How does a small helical protein get a grip on a surface that is part grease and part charge? This site on the ribosomal silencing factor RsfS sets aromatic and aliphatic side chains among acidic ones, so a binder has to cover the oily parts without stranding a carboxylate away from water.

The target sequence is: MLREELKDFLADKADDMKAENIQIINVEGKSNVTDFMIVCTGTSKRHVASIAEHASEEVKKMGMDPLAMDGEEQGEWVILDMGTSMLHVMQEEQRELYQLEKLWG

The starting binder, 75 residues long, is: SFEEFERLGEEILESEENLEEKVREFVDAILASTSDPELRERIERAGRIAVDFAGNRSALRVAIDALLYIASEAQ

The predicted pose of the binder on its target:
């Protein structure tokens, strides 16, 4: 899957799980860790973890292998690292705390 | 100074051990220069969550950059 398709795939899989306020941020040239950040909101610890787990399972079904998934146990801010894209699933409180859209947008 | 915090953040990301402790020390250094109670609370909460990413340098980089952004609002 091309990186342009991957960012959209991750957003679509977050939407499958009813993630809120999904935003794709192009950070190419601004970040040295990825090219796209997909930021979205879950309504609870379980919801946040479920969104990230679904996206991880779906990319694996497509024959890809995530580099890492971190934060799932706490369910406050979960990062699914795919290399060229990162999915960030956060509760609203953490999304307001970190404001990745302002940092990278 | 903010430039010193940026350098400390880079040193953490280059370290090979004790990353959780180093992240906590970094947060404490920022707090030592921050008096606004609301900013102090944000930095403390953000720092606690950043420790969770000590096992993944790419994720930790994102968390440290976000901490630096929060700290820059104190300037």
């Amino acid at each position: 899957m091309l990186r342009e398709e991957l960012k959209d795939f991750l957003a679509d899989k977050a939407d499958d799980m009813k993630a809120e306020n999904i935003q794709i941020i192009n950070v190419e040239g601004k970040s040295n860790v990825t090219d796209f950040m997909i930021v979205c909101t879950g309504t609870s610890k379980r919801h946040v973890a479920s969104i990230a787990e679904h996206a991880s399972e779906e990319v694996k079904k497509m024959g890809m292998d995530p580099l890492a998934m971190d934060g799932e146990e706490q369910g406050e801010w979960v990062i699914l690292d795919m290399g060229t894209s990162m999915l960030h699933v956060m509760q609203e409180e953490q999304r307001e705390l970190y404001q990745l859209e302002k940092l990278w947008g | 100074s903010f430039e010193e915090f940026e350098r400390l953040g880079e040193e953490i990301l280059e370290s090979e051990e004790n990353l959780e402790e180093k992240v906590r020390e970094f947060v404490d250094a920022i707090l030592a220069s921050t008096s606004d109670p609301e900013l102090r609370e944000r930095i403390e909460r953000a720092g606690r969550i950043a420790v969770d990413f000590a096992g993944n340098r790419s994720a930790l980089r994102v968390a440290i950059d976000a901490l630096l952004y929060i700290a820059s609002e104190a300037q």

None of these binders has been made or assayed, so every structure and binding effect here is a prediction. The binder meets the target with helices 3 and 4 and the loop between them. Mutations are always in the binder, and each design is compared with the working design, the best so far, which changes only when something beats it.

What do I49A and F53L do together? Prediction: the pair is neutral. Ala49 still touches the target's Trp77 and Tyr98 but no longer reaches Gln94, while Leu53 keeps phenylalanine's partners, Asp70, Trp77 and Ile79. Smaller hydrophobic side chains seem tolerable in this combination.

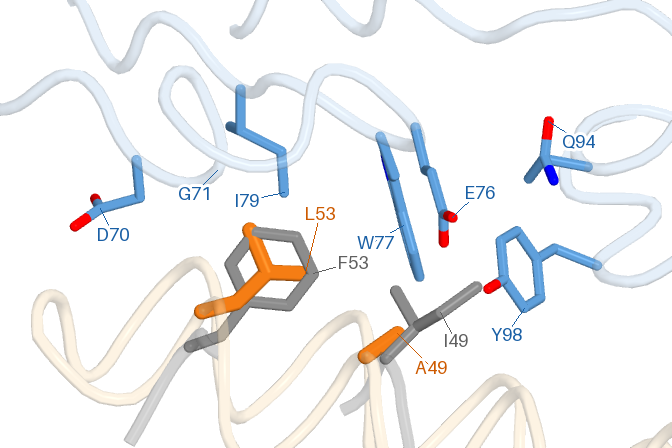
I49A and F53L near the target's Trp77, Ile79 and Tyr98, with old side chains gray, new ones orange and target residues blue. The close-ups each come from a single predicted structure, whose polar contacts are dashed; the text counts only contacts that most of the models share.

How about R42K, R61D and A63S? Prediction: this design comes out behind. Lys42 stays against the target's Leu97 but lacks arginine's hydrogen bond to its backbone. Asp61 and Ser63 keep their target neighbors, Val33 and Trp77, though their added polarity may suit them poorly.

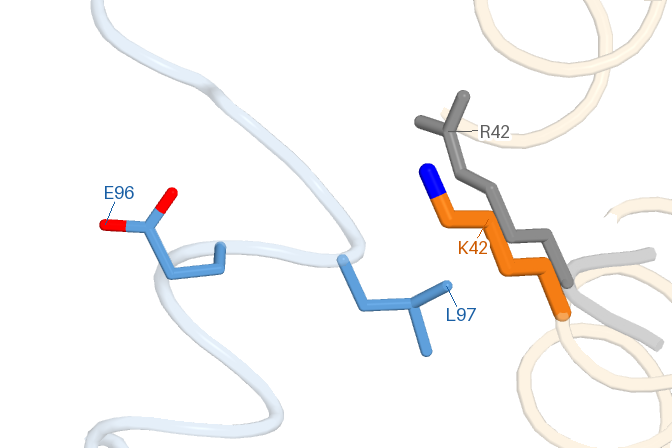
R42K beside the target's Glu96 and Leu97.

What follows from F53Y, A59M and R61E? Prediction: a loss. Tyr53 hydrogen-bonds to the backbone of the target's Trp77 but leaves Asp70 and Ile79. Met59 reaches Trp77 and Ile79, and Glu61 remains by Val33. The binder's Ile49 loses Trp77, so the extra bulk may disturb existing packing.

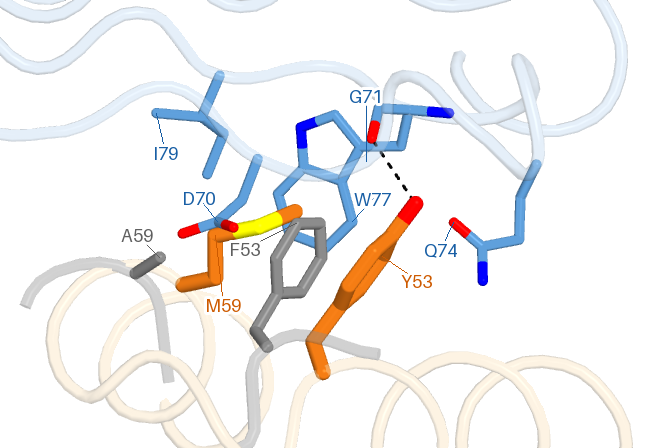
F53Y and A59M with the target's Asp70, Trp77 and Ile79.

And R42E with F53L and A59P? Prediction: the trio is deleterious, and the binder sits differently. Glu42 has no lasting contact with the target, Leu53 now meets its Trp77 and Tyr98, and Pro59 meets Trp77 and Ile79. With the whole pose shifted, the cause is hard to place.

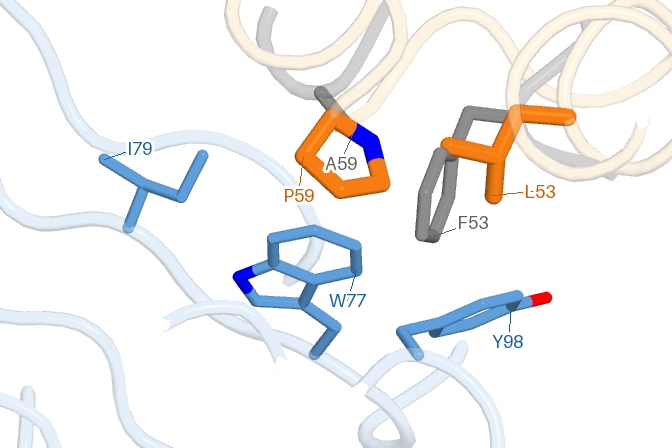
F53L and A59P near the target's Trp77, Ile79 and Tyr98, with the old binder overlaid on the new pose.

What happens with I49N, S58Y and V62P? Prediction: a large loss, with no reliable placement of the binder. Ile49 and Val62 had both rested against the target's Trp77, and Ser58 against Val33. A polar side chain in that oily patch and a proline within helix 4 are plausible culprits.

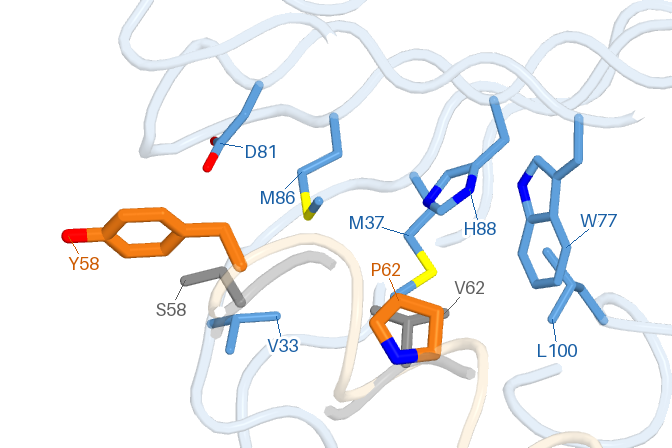
S58Y and V62P with the target's Val33, Trp77 and Met86.

What does S58R do alone? Prediction: it comes out ahead. Serine merely touched the target's Val33, whereas arginine forms a salt bridge with Asp81 and hydrogen-bonds to the backbones of Val33 and Gly83. Its long reach and spread of hydrogen-bond donors appear well matched to this cluster of oxygens. This becomes the working design.

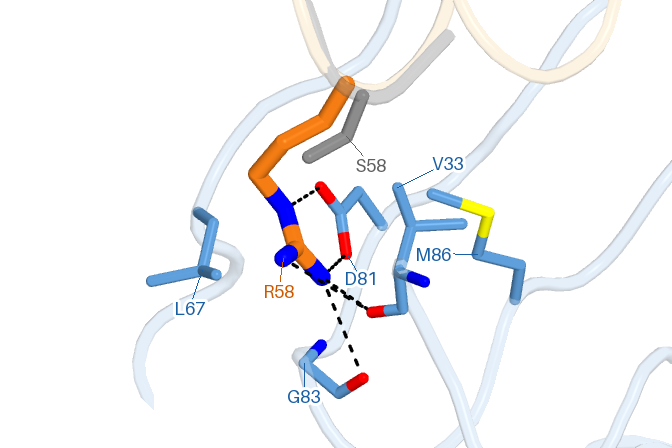
S58R with the target's Val33, Asp81 and Gly83.

What about D52R and F53H? Prediction: no real change, so neither is kept. Arg52 turns a like-charge encounter with the target's Glu76 into a salt bridge. His53 keeps the old ring's contacts and adds a hydrogen bond to the Trp77 backbone. Both look favorable, and the contacts do not explain the flat result.

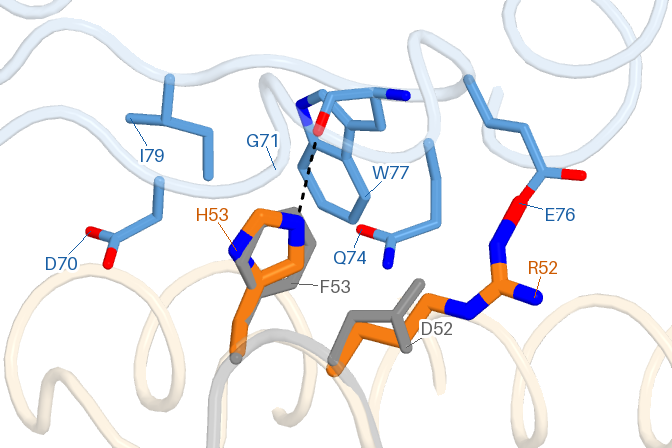
D52R and F53H near the target's Glu76 and Trp77.

How does F53H fare with I70V? Prediction: a gain, and both mutations are carried forward. His53 again bonds to the backbone of the target's Trp77. Val70 settles against Leu97 and Tyr98, where isoleucine only grazed Leu97. The shorter side chain may let the helix seat better, but neither mutation is isolated.

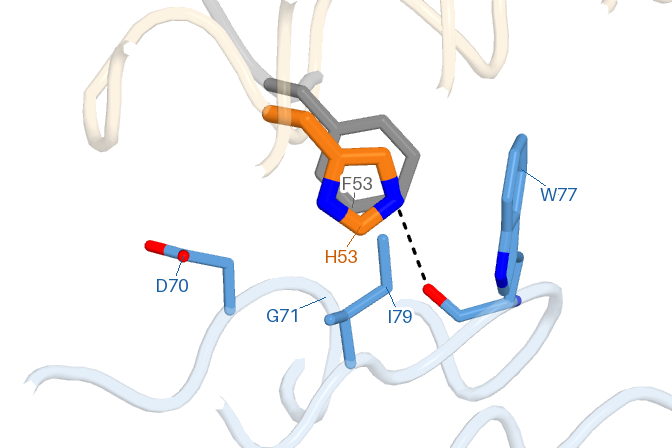
F53H among the target's Asp70, Trp77 and Ile79.

What comes of G9A, D52Q and N56Q? Prediction: the set is beneficial, and all of it joins the working design. Gln52 hydrogen-bonds to the target's Glu76, where aspartate faced a like charge. Gln56 gives up a hydrogen bond to Asp81 and lies against Ala68 and Asp70, and the binder's His53 gains a bond to that same Asp70. Ala9 is away from the interface and might steady helix 1. The credit cannot be divided.

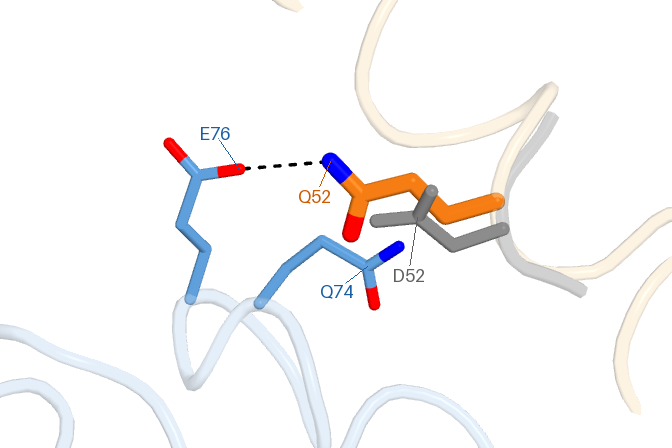
D52Q with the target's Gln74 and Glu76.

What is the effect of A66E and L67K? Prediction: a heavy loss, and the binder finds no dependable pose. Ala66 had sat against the target's Tyr98, with Leu67 just brushing it. Charges here would probably have to shed their water against a hydrophobic surface.

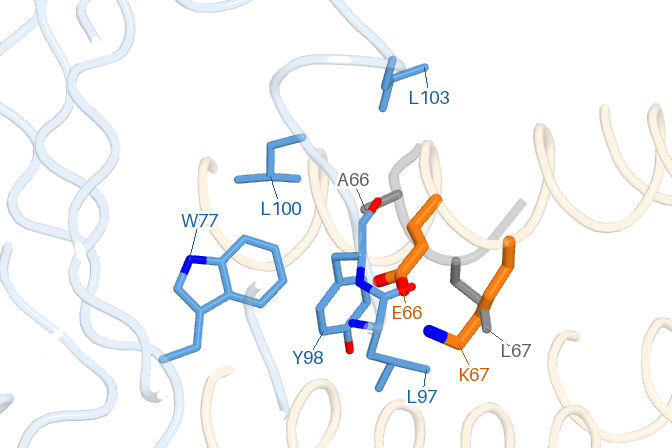
A66E and L67K near the target's Trp77 and Tyr98, with the variant overlaid on the earlier design's pose.

And R58I with Y69L? Prediction: this pair falls far behind. Ile58 touches the target's Val33 but cannot make arginine's salt bridge or backbone bonds. Leu69 keeps the target's Leu103 and loses Lys102. Undoing the arginine network is a likely cost, though the tyrosine may matter too.

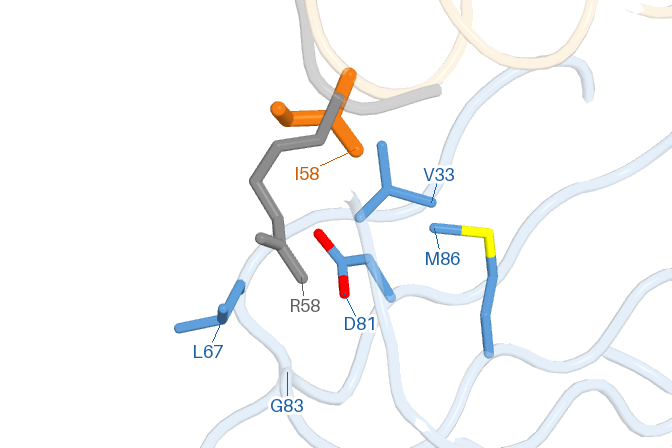
R58I with the target's Val33, Asp81 and Gly83.

How do I49S and V70A fare? Prediction: they are strongly deleterious. Ser49 hydrogen-bonds to the target's Tyr98 but leaves Trp77 and Gln94, and Ala70 loses hold of Leu97 and Tyr98. Since alanine at 49 was tolerated in another combination, serine's polarity or the thinner cover at 70 may matter more than size at 49.

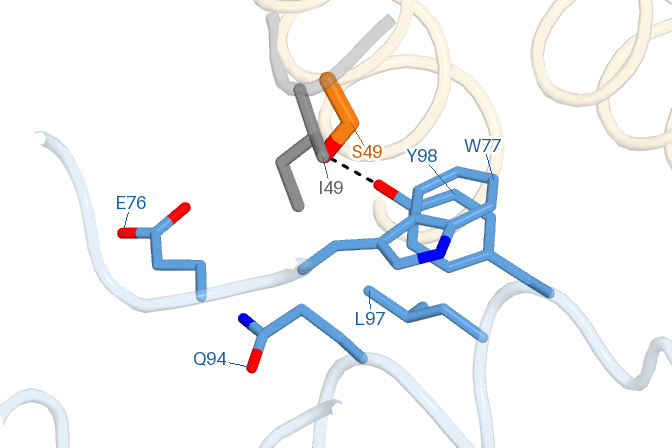
I49S near the target's Trp77, Gln94 and Tyr98.

What do R48Q and A66L bring? Prediction: a large loss. Gln48 gives up the salt bridge to the target's Glu76. Leu66 reaches beyond Tyr98 to Trp77, Leu100 and Leu103, yet the binder's Ala46, Ala59 and Val70 all lose contacts. The leucine may be propping the surfaces apart.

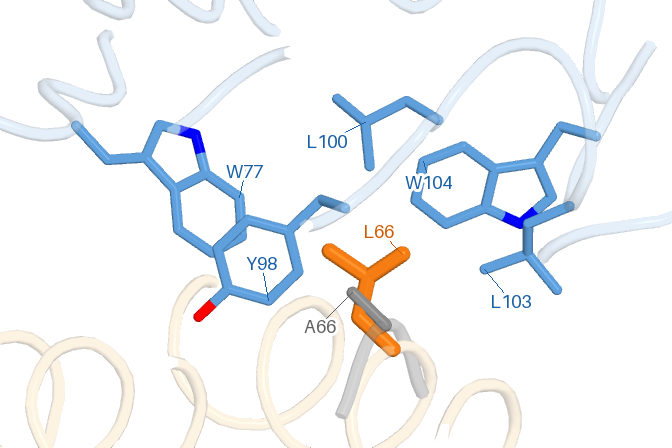
A66L among the target's Trp77, Tyr98, Leu100 and Leu103.

What about I49V, R61K and A63G? Prediction: the design comes out well behind. Val49 loses the target's Gln94, Lys61 stays by Val33, and Gly63 scarcely meets Trp77. These are modest contact changes for such a drop, and glycine may also loosen helix 4.

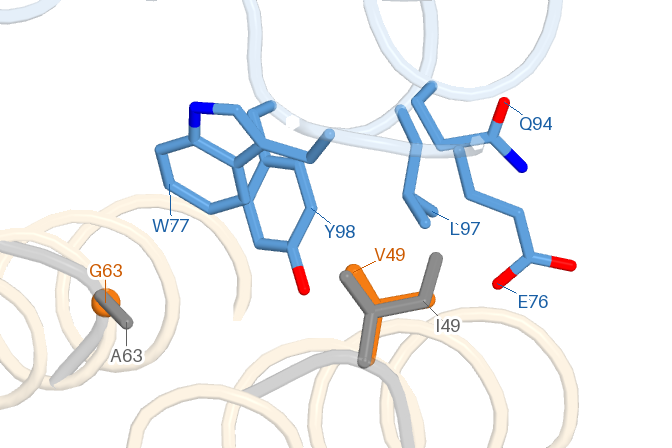
I49V and A63G near the target's Trp77, Gln94 and Tyr98.

What does A50I do by itself? Prediction: it is neutral and is not adopted. Isoleucine makes fuller contact with the target's Tyr98 than alanine did, but the binder's Val62 loses Trp77, perhaps cancelling the benefit.

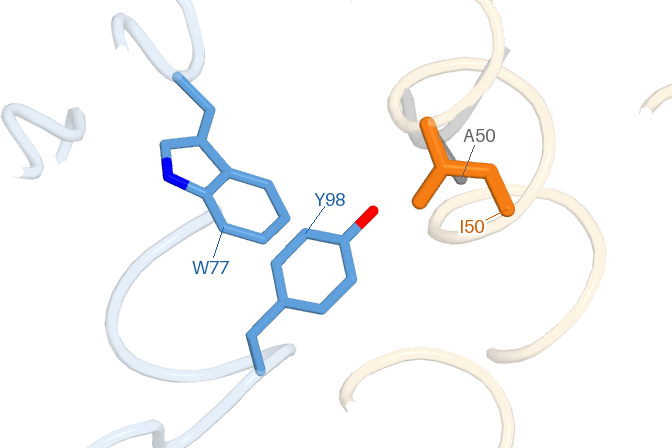
A50I with the target's Trp77 and Tyr98.

How do I49L, Y69K and V70A combine? Prediction: they come out behind. Leu49 keeps isoleucine's partners, but Lys69 loses the target's Lys102, and Ala70 again lets go of Leu97 and Tyr98. The binder's Arg48 also loses its salt bridge. The changes in helix 4 look the likelier cause.

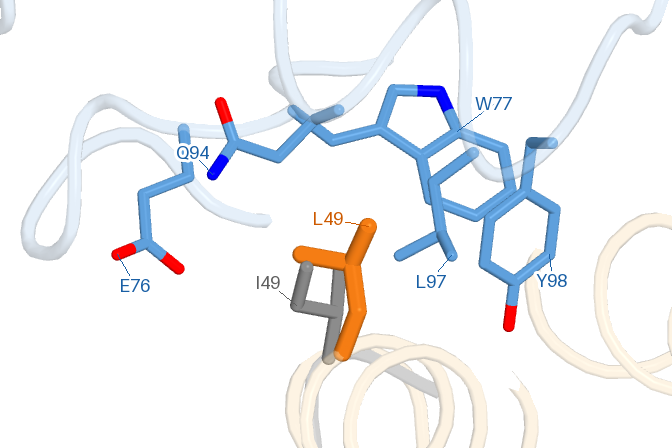
I49L near the target's Trp77, Gln94 and Tyr98.

What follows from R45V and A50W? Prediction: a steep loss. Val45 keeps the target's Leu97 but forfeits the salt bridge to Glu93, and the binder's Arg48 loses its bridge to Glu76. Trp50, for all its size, hardly touches Tyr98, so its bulk seems to offer nothing in return.

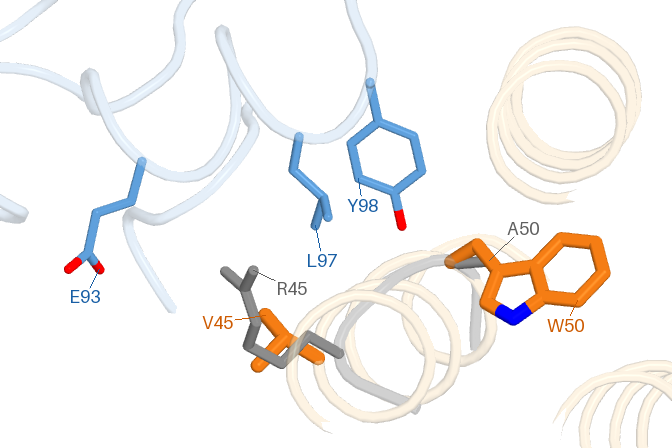
R45V and A50W with the target's Glu93, Leu97 and Tyr98.

What does R42I do alone? Prediction: it is deleterious. Both side chains lie against the target's Leu97, and arginine's earlier backbone bond is already absent from the working design. The binder's Arg45 shifts from Leu97 toward Glu93, but the contacts give no clear explanation.

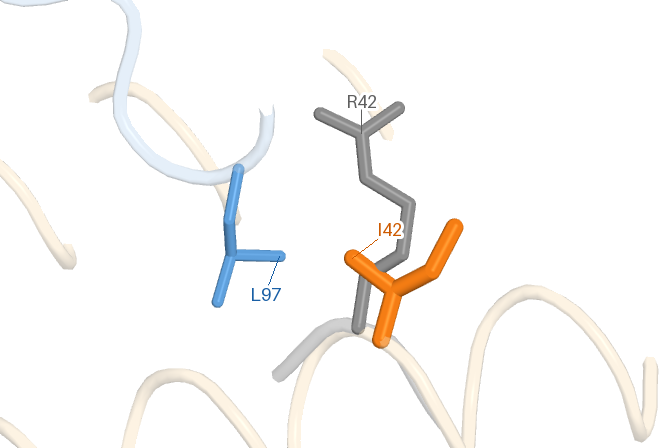
R42I beside the target's Leu97.

And Q56R with R58S? Prediction: a large loss. Arg56 keeps glutamine's contacts with the target's Ala68 and Asp70. Ser58 hydrogen-bonds to Asp81 but lacks the salt bridge and the backbone bonds to Val33 and Gly83. An arginine nearby evidently does not substitute for one at 58.

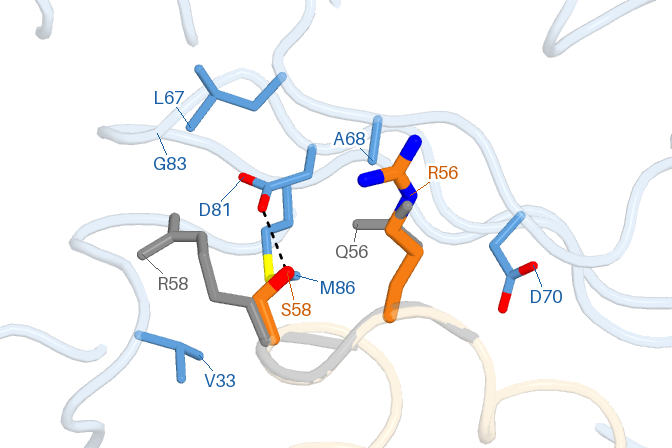
Q56R and R58S near the target's Val33, Asp70, Asp81 and Gly83.

The best design overall carries G9A, D52Q, F53H, N56Q, S58R and I70V. It comes out far ahead of the start in the prediction, with a confidently modelled interface.

Its sequence is: SFEEFERLAEEILESEENLEEKVREFVDAILASTSDPELRERIERAGRIAVQHAGQRRALRVAIDALLYVASEAQ

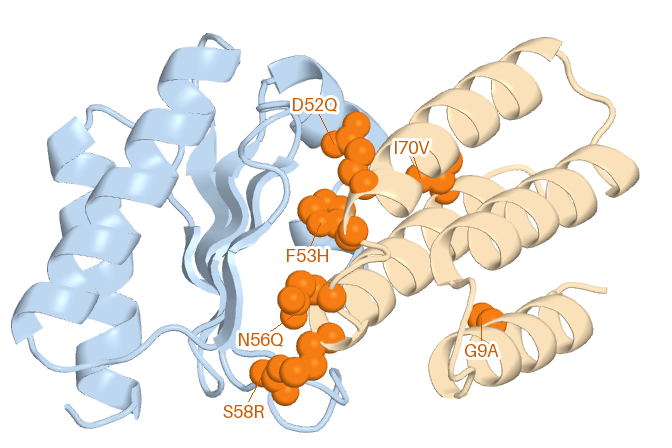
The final complex, with the target pale blue, the binder pale orange and side chains that differ from the start as orange spheres.

So what does this target want? The predictions favor a close-fitting hydrophobic center over its Trp77, Leu97 and Tyr98, supplied by the binder's Ile49, Val62 and Val70 and by small alanines at 46, 63 and 66. The binder's Tyr69 extends that cover to the target's Lys102 and Leu103.

Around the center, they favor hydrogen-bond donors facing the target's acids and backbone. The clearest case is the binder's Arg58, which reaches the target's Asp81, Val33 and Gly83. Arginines at 45 and 48 pair with the target's Glu93 and Glu76, and arginine is preferred to isoleucine at 42. The binder's Gln52 and His53, bonded to the target's Glu76 and Asp70, belong to favored combinations.

The predictions disfavor designs that put charged or polar groups into the oily center, place proline or glycine in helix 4, shrink position 70 to alanine, or add great bulk at 50 or 66. Most of those warnings come from combined mutations and so are tentative, but they suggest that an added contact is worth little if it unseats its neighbors.